Single mutations in a minibinder against a DUF86 domain-containing protein

The target was a DUF86 domain-containing protein from Actinomycetota, and the sequence used may represent one domain of it. The site was a largely helical surface on which aliphatic side chains lay among charged ones. All structures and binding changes described here were computed by a model that assessed predicted interfaces, and none was measured.

Target sequence: MSRHDGDRLDDITAAIHAIRTHTERGPVSDALVRDAVRIRLLEIGEAVKALDAELTVSEPEIPWRQLTA

Starting binder, 87 residues: MNRDEFIKKVTKDHNKLVKELNKAAKKASSEKSKRYVEIFEELSEIYDNLVEEFKKAKDSPSEDYFELKSDALGLIEDIQILLLKSL

Folding the sequences together gives this model.
């Protein structure tokens, strides 16, 4: 398993832990819990999609602008 | 669809995914595939906890609450399907 795959899997695990923390405290506010859980699930989905493309050329070097400010 | 019918449907749909995972997990030998199985199982626990909240939410505003919670269930299923495709 590549180092990049391991980092993505670790990020997914951290997002799952965050979801568990929110849902274990119970509904402090339904809207807050819902939004937090949804955001984390979207993050997990994107990370899994990136793992699915393990042989796909990652094009983050595409010159979408040097990180200039 | 009422709450009981919704709960039965999502439980049945998720059980199918869990059965597919159990089959794939028997063949998971690499570190990456074992991590996928673990993540799927952790997501399944979250799924089950959310369904239990739906069962117990008798006093909650029903329509917005169920719609937003059902969206989370759908996202989990989508992620689990992606994990299965990678196994």
């Amino acid at each position: 398993m590549s180092r990049h795959d391991g980092d993505r899997l670790d990020d997914i695990t951290a997002a799952i832990h965050a979801i568990r923390t929110h849902t274990e405290r119970g509904p402090v506010s339904d809207a807050l819990v819902r939004d937090a859980v949804r955001i984390r699930l979207l993050e997990i989905g994107e990370a899994v999609k990136a793992l699915d493309a393990e042989l796909t050329v990652s094009e983050p070097e595409i010159p979408w602008r040097q990180l200039t400010a | 669809m009422n709450r009981d019918e919704f709960i039965k449907k999502v439980t049945k749909d998720h059980n199918k995914l869990v059965k597919e995972l159990n089959k794939a997990a028997k063949k998971a030998s690499s570190e990456k595939s074992k991590r996928y199985v673990e993540i799927f199982e952790e997501l399944s626990e979250i799924y089950d906890n959310l369904v239990e909240e739906f069962k117990k939410a008798k006093d909650s505003p029903s329509e917005d609450y169920f719609e937003l919670k059902s969206d989370a269930l759908g996202l989990i299923e989508d992620i689990q399907i992606l994990l299965l495709k990678s196994l």

The starting binder engaged the target through its second and third helices. On helix 2, I39, L43 and I46 covered a patch formed by target I12, I16 and I19, flanked by salt bridges to target D5, D10 and R20. On helix 3, L75, I76, I79, L82 and L83 lay along the target segment from L41 to V48. Each design introduced one mutation into the parent sequence, meaning the best design up to that point, and was compared with it.

1. Per the model, L43Y probably lowered affinity for the target. On binder helix 2, L43 had rested against target I16; the tyrosine kept that contact and also reached target L41 and I44. Elsewhere, binder E42 gained a hydrogen bond to target H17, and binder E31 left target M1. The wider reach did not help, perhaps because a rigid ring with a polar tip fitted this aliphatic patch less well than leucine. The parent sequence was retained.

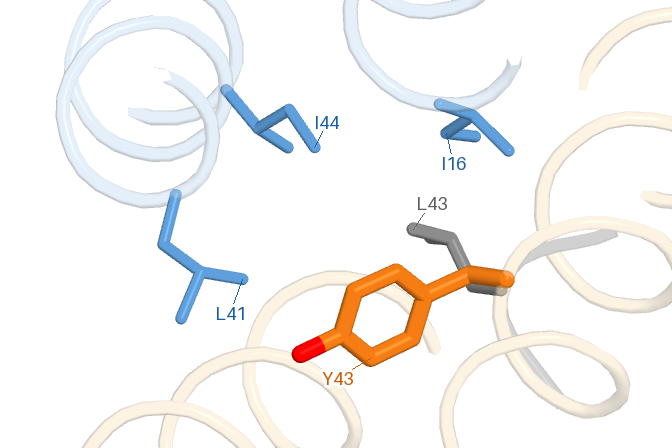
L43Y with target I16, L41 and I44, the old binder laid onto the new pose; in close-ups the old side chain is gray, the new one orange and target residues blue. Here and below, any dashes link polar atoms that lie close in one sampled model; some don't hold up in repeat predictions, and the text doesn't count them.

2. Under E31M, the predicted affinity of the binder did not move appreciably. The helix 2 glutamate had packed against target M1, whereas the methionine only grazed it in a shifted pose. This contact at the end of the target chain therefore seemed to contribute little. The mutation was not carried forward.

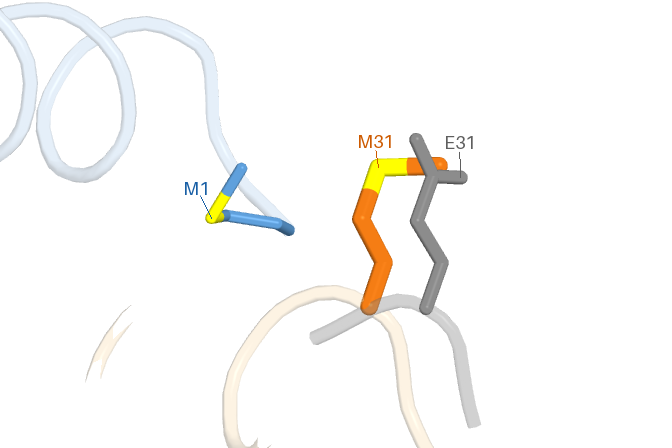
E31M beside target M1, with the old binder superposed on the new pose.

3. With S86Y, computed affinity for the target worsened sharply. Near the end of binder helix 3, S86 had formed a hydrogen bond to target D52. The tyrosine lost this bond and only brushed target L55, while the pose shifted and binder E31 separated from target M1. A large ring probably could not place its hydroxyl where the short serine had, and serine was kept.

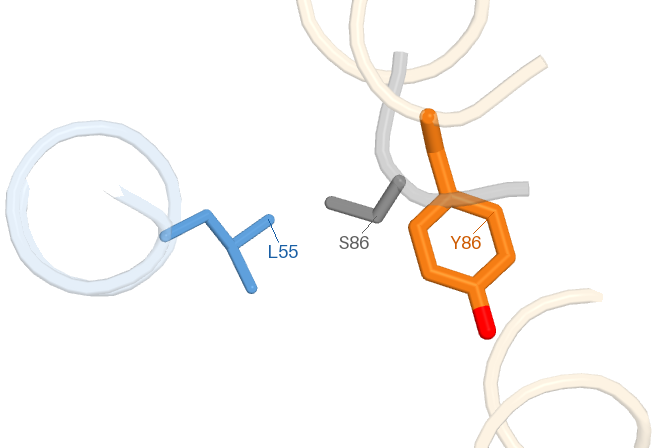
S86Y beside target L55, with the old binder superposed on the new pose.

4. L68E was expected to leave the complex with the target essentially unchanged. On binder helix 3, L68 had lain against target R34, and the glutamate preserved that packing while adding a salt bridge to the same arginine. The new charge pair may only have repaid the cost of removing water from the charged groups. The parent sequence stood.

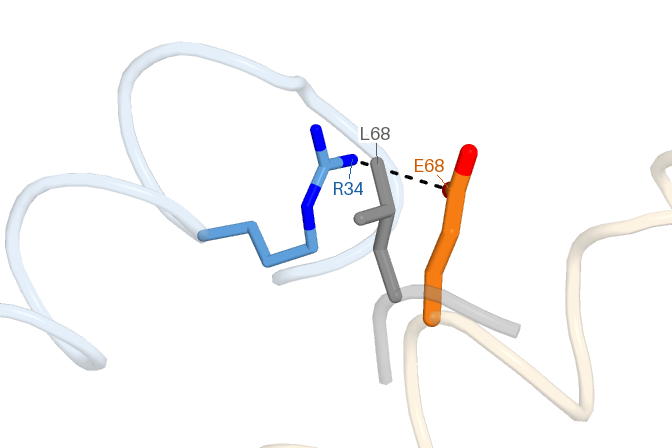
L68E with target R34.

5. The modelled interaction between the target and the I46S variant suffered greatly. I46, on binder helix 2, had packed against target I19; serine lost that contact and made only glancing ones with target I16 and R20. In the shifted pose, binder E42 formed a hydrogen bond to target H17, and binder L68 and A72 met target L41. These gains apparently could not replace the nonpolar bulk of isoleucine, which was retained.

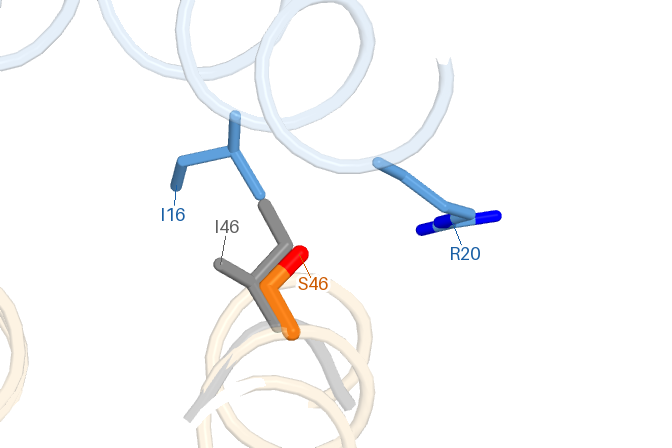
I46S with target I16 and R20, the old binder overlaid on the new pose.

6. For the L83F variant, the predicted strength of binding grew. L83, on binder helix 3, had touched target V48, yet the phenylalanine had no consistent target contact, so its own contacts did not explain the gain. The pose shifted, and the larger ring may have acted indirectly by changing how the binder helices sat against the target. This variant became the parent sequence.

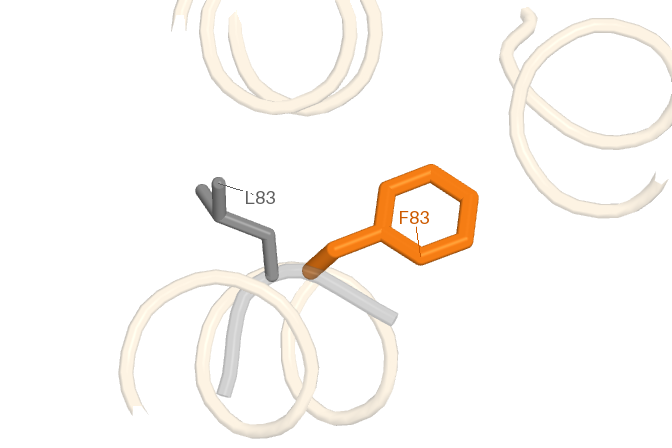
L83F, with the old binder overlaid on the new pose and no target residue near enough to be drawn.

7. Per the model, D71K probably did not alter affinity for the target. Binder D71, on helix 3, had paired with target R38 in the starting design, but in the new parent sequence it only skimmed target L41, as did the lysine. Tolerance of a charge reversal suggested that the position now mattered little. The mutation was not adopted.

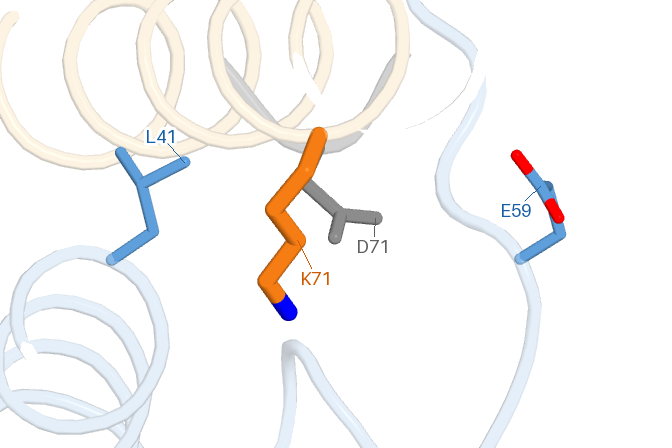
D71K with target L41 and E59.

8. Under L75I, the computed affinity moved downward. Both side chains packed from binder helix 3 against target L41 and I44, although the pose shifted, so the contact partners alone did not account for the loss. Isoleucine branches nearer the backbone and favors helices less than leucine, and either property could have disturbed a close fit. Leucine was kept.

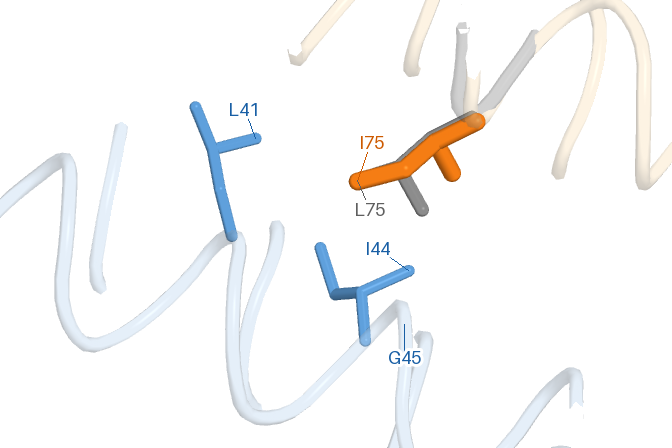
L75I with target L41, I44 and G45, the old binder superposed on the new pose.

9. With Y65W, predicted affinity for the target worsened. Either ring on binder helix 3 rested on V28 in a target loop. Binder A72 gained contact with target L41, but binder E42 and E53 lost their packing against target R20 and P27, respectively. The bulkier indole may have unsettled the surrounding interface without finding a new partner of its own. The parent sequence was unchanged.

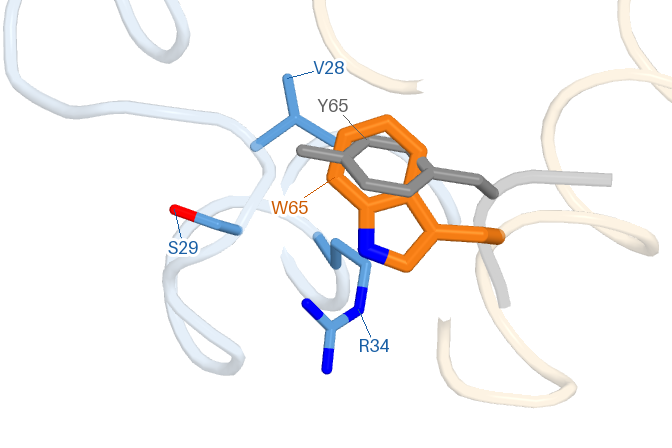
Y65W with target V28, S29 and R34.

10. E42N was expected to leave the complex about as stable as before. On binder helix 2, E42 had packed against target I16 and R20; asparagine stayed on I16 and formed a hydrogen bond to R20. As the pose shifted, binder K85 replaced binder I81 against target L55, and binder L82 left target V48. A neutral polar group thus appeared sufficient beside the arginine, but the mutation was not carried forward.

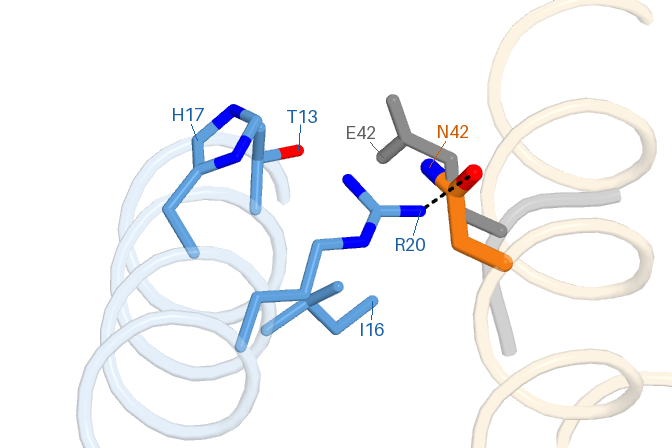
E42N with target T13, I16, H17 and R20.

11. The modelled interaction between the target and the F66I variant was largely unaffected. Neither residue at this helix 3 position held a persistent target contact. The pose shifted, adding a hydrogen bond from binder E53 to the backbone of target S29 and a salt bridge from binder D71 to target R38. These polar additions brought no evident net benefit, and phenylalanine remained.

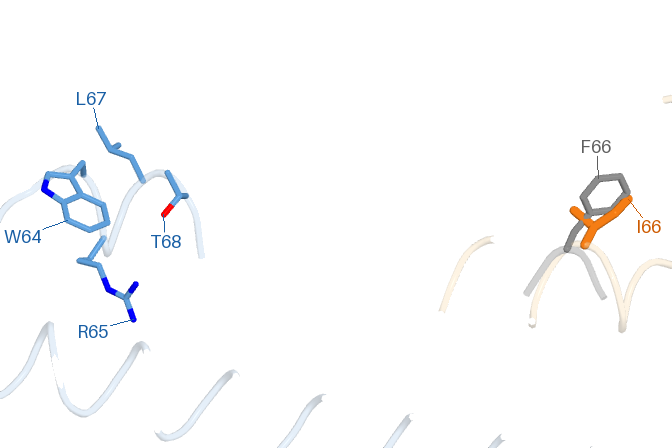
F66I with target W64, R65, L67 and T68.

12. For the L68Y variant, the predicted strength of binding shrank markedly. In this parent sequence, L68 on helix 3 was nested among target V28, R34, V37 and R38. Tyrosine kept the arginines but lost the valines, and binder E42 and D64 no longer packed against target R20 and R34, respectively. Since glutamate had been tolerated here, albeit before L83F, the size and rigidity of the ring were likelier causes than its polarity. Leucine was retained.

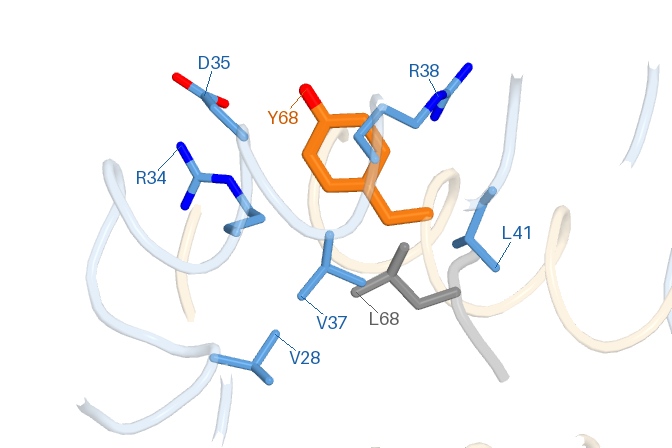
L68Y with target V28, R34, D35, V37, R38 and L41.

13. Per the model, L43M probably lowered affinity by a wide margin. Methionine still met target I16 from binder helix 2, but the pose shifted, and binder E31 and E42 lost their packing against target M1 and R20, respectively. Together with L43Y, this suggested that the position depended on the compact, branched shape of leucine as well as on hydrophobicity. The mutation was discarded.

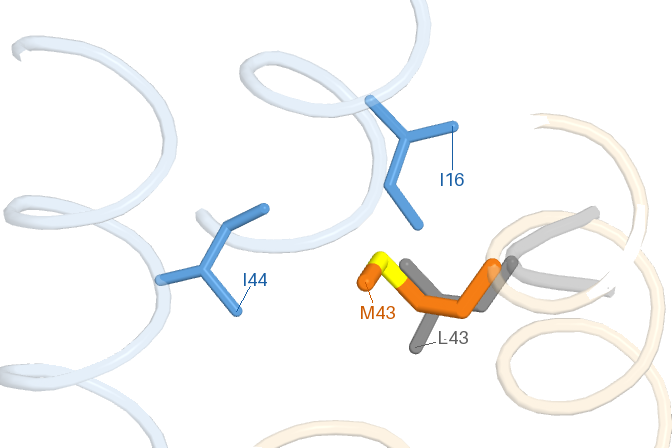
L43M with target I16 and I44.

14. Under L82Y, the computed affinity moved steeply downward. L82, on binder helix 3, had sat among target V48, L51 and L55; tyrosine kept only V48 of these and reached target I62. In the shifted pose, binder D71, L75 and I76 gained contacts with target R38, L42 and L41, respectively. However, binder D64 lost its packing and salt bridge with target R34, and binder L68 left target V37. The ring probably fitted the leucine-lined patch poorly and displaced the helix, and the parent sequence stood.

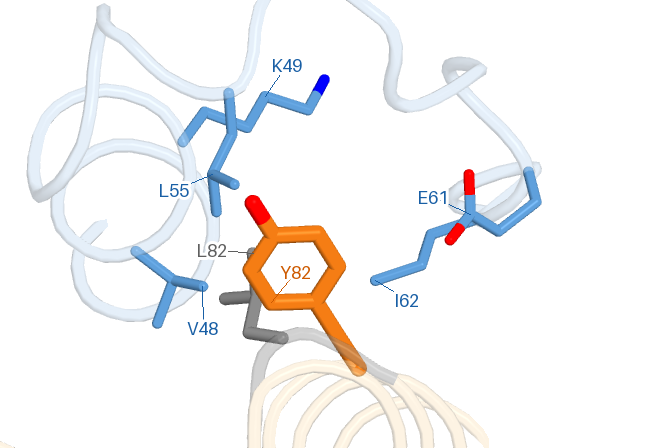
L82Y with target V48, K49, L55, E61 and I62, the old binder overlaid on the new pose.

15. With F66Y, predicted affinity for the target was roughly maintained. Neither ring on binder helix 3 engaged the target consistently, and the only contact lost was the packing of binder E42 against target R20. Like F66I, this pointed to a permissive position. The mutation was not adopted.

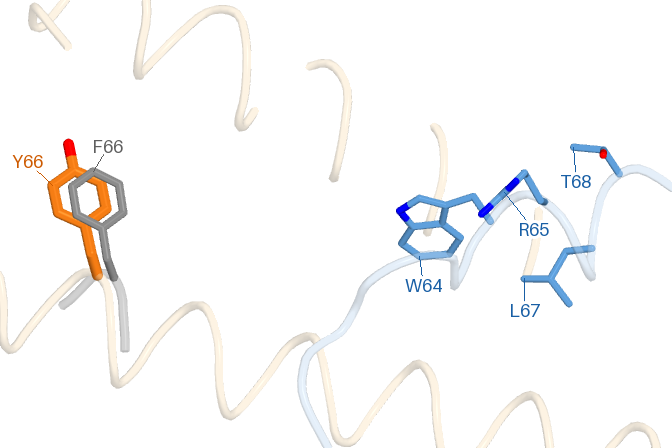
F66Y with target W64, R65, L67 and T68.

16. K69I was expected to strengthen the complex with the target. Neither side chain on binder helix 3 made a lasting target contact, so the effect appeared indirect. Binder M1 gained packing against target I62, and binder K9 against target E61 and I62, while binder E42 and L82 lost theirs against target R20 and V48, respectively. Replacing a charge with a nonpolar group may have helped the binder's N-terminal region settle against this target loop. This variant became the parent sequence.

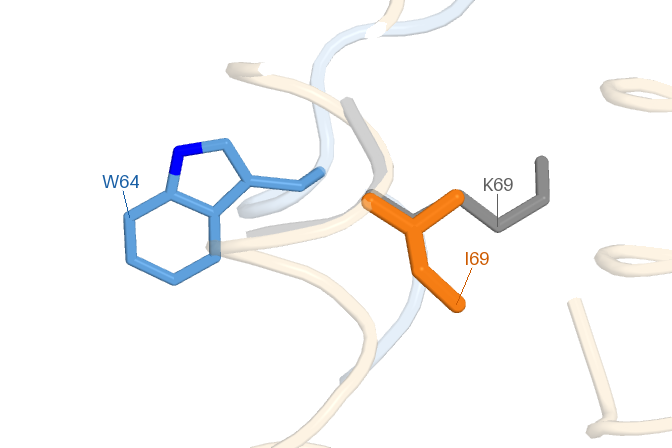
K69I with target W64.

17. The modelled interaction between the target and the E67Y variant was essentially unaffected. E67, on binder helix 3, had packed against target R38 and W64 and formed a salt bridge with R38. Tyrosine instead lay against target T68 and formed a hydrogen bond to it, while binder K9, F66 and L68 lost packing against target E61, L67 and L41, respectively. The new contacts may have offset the losses, and glutamate was kept.

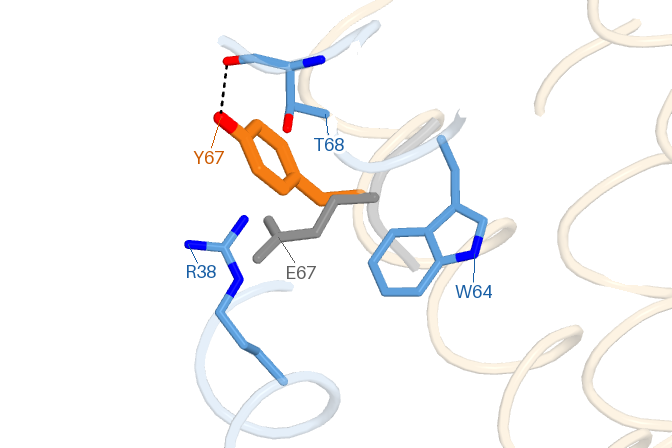
E67Y with target R38, W64 and T68.

The best design overall carried L83F and K69I. It was predicted to bind far better than the starting binder, and its interface was modelled with confidence.

Final sequence: MNRDEFIKKVTKDHNKLVKELNKAAKKASSEKSKRYVEIFEELSEIYDNLVEEFKKAKDSPSEDYFELISDALGLIEDIQILFLKSL

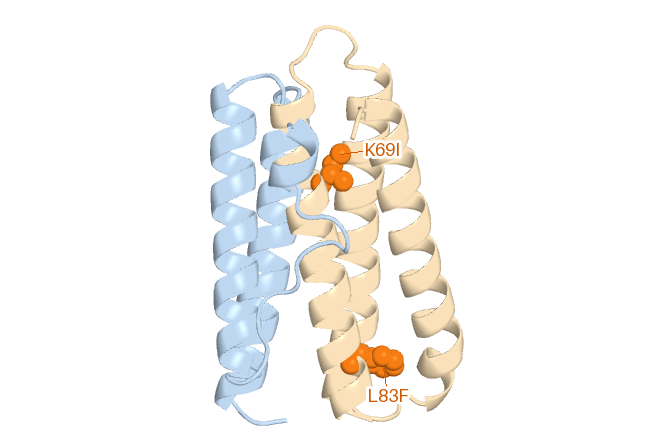
The whole final complex, with the target pale blue, the binder pale orange and the side chains that differ from the start as orange spheres.

Overall, the predictions favored closely fitting aliphatic side chains at the binder positions that carried the interface. On helix 2, these were L43 against target I16, and I46 against target I16 and I19. On helix 3, they were L68 among target V28, R34, V37, R38 and L41, L75 against target L41 and I44, and L82 against target L51 and L55. Salt bridges to target D5, D10, R20, R34, R38, D52 and E61 surrounded this core, although the individual charge changes at binder positions 31, 42, 67, 68 and 71 made little difference.

The predictions disfavored tyrosine at binder positions 43, 68, 82 and 86, tryptophan at 65 and serine at 46, and even the conservative mutations L43M and L75I. Both predicted gains came from hydrophobic residues without steady target contacts, F83 and I69. The favored binder therefore kept the shapes of its main contact residues and carried nonpolar side chains at 69 and 83, where they probably influenced how its helices met the target.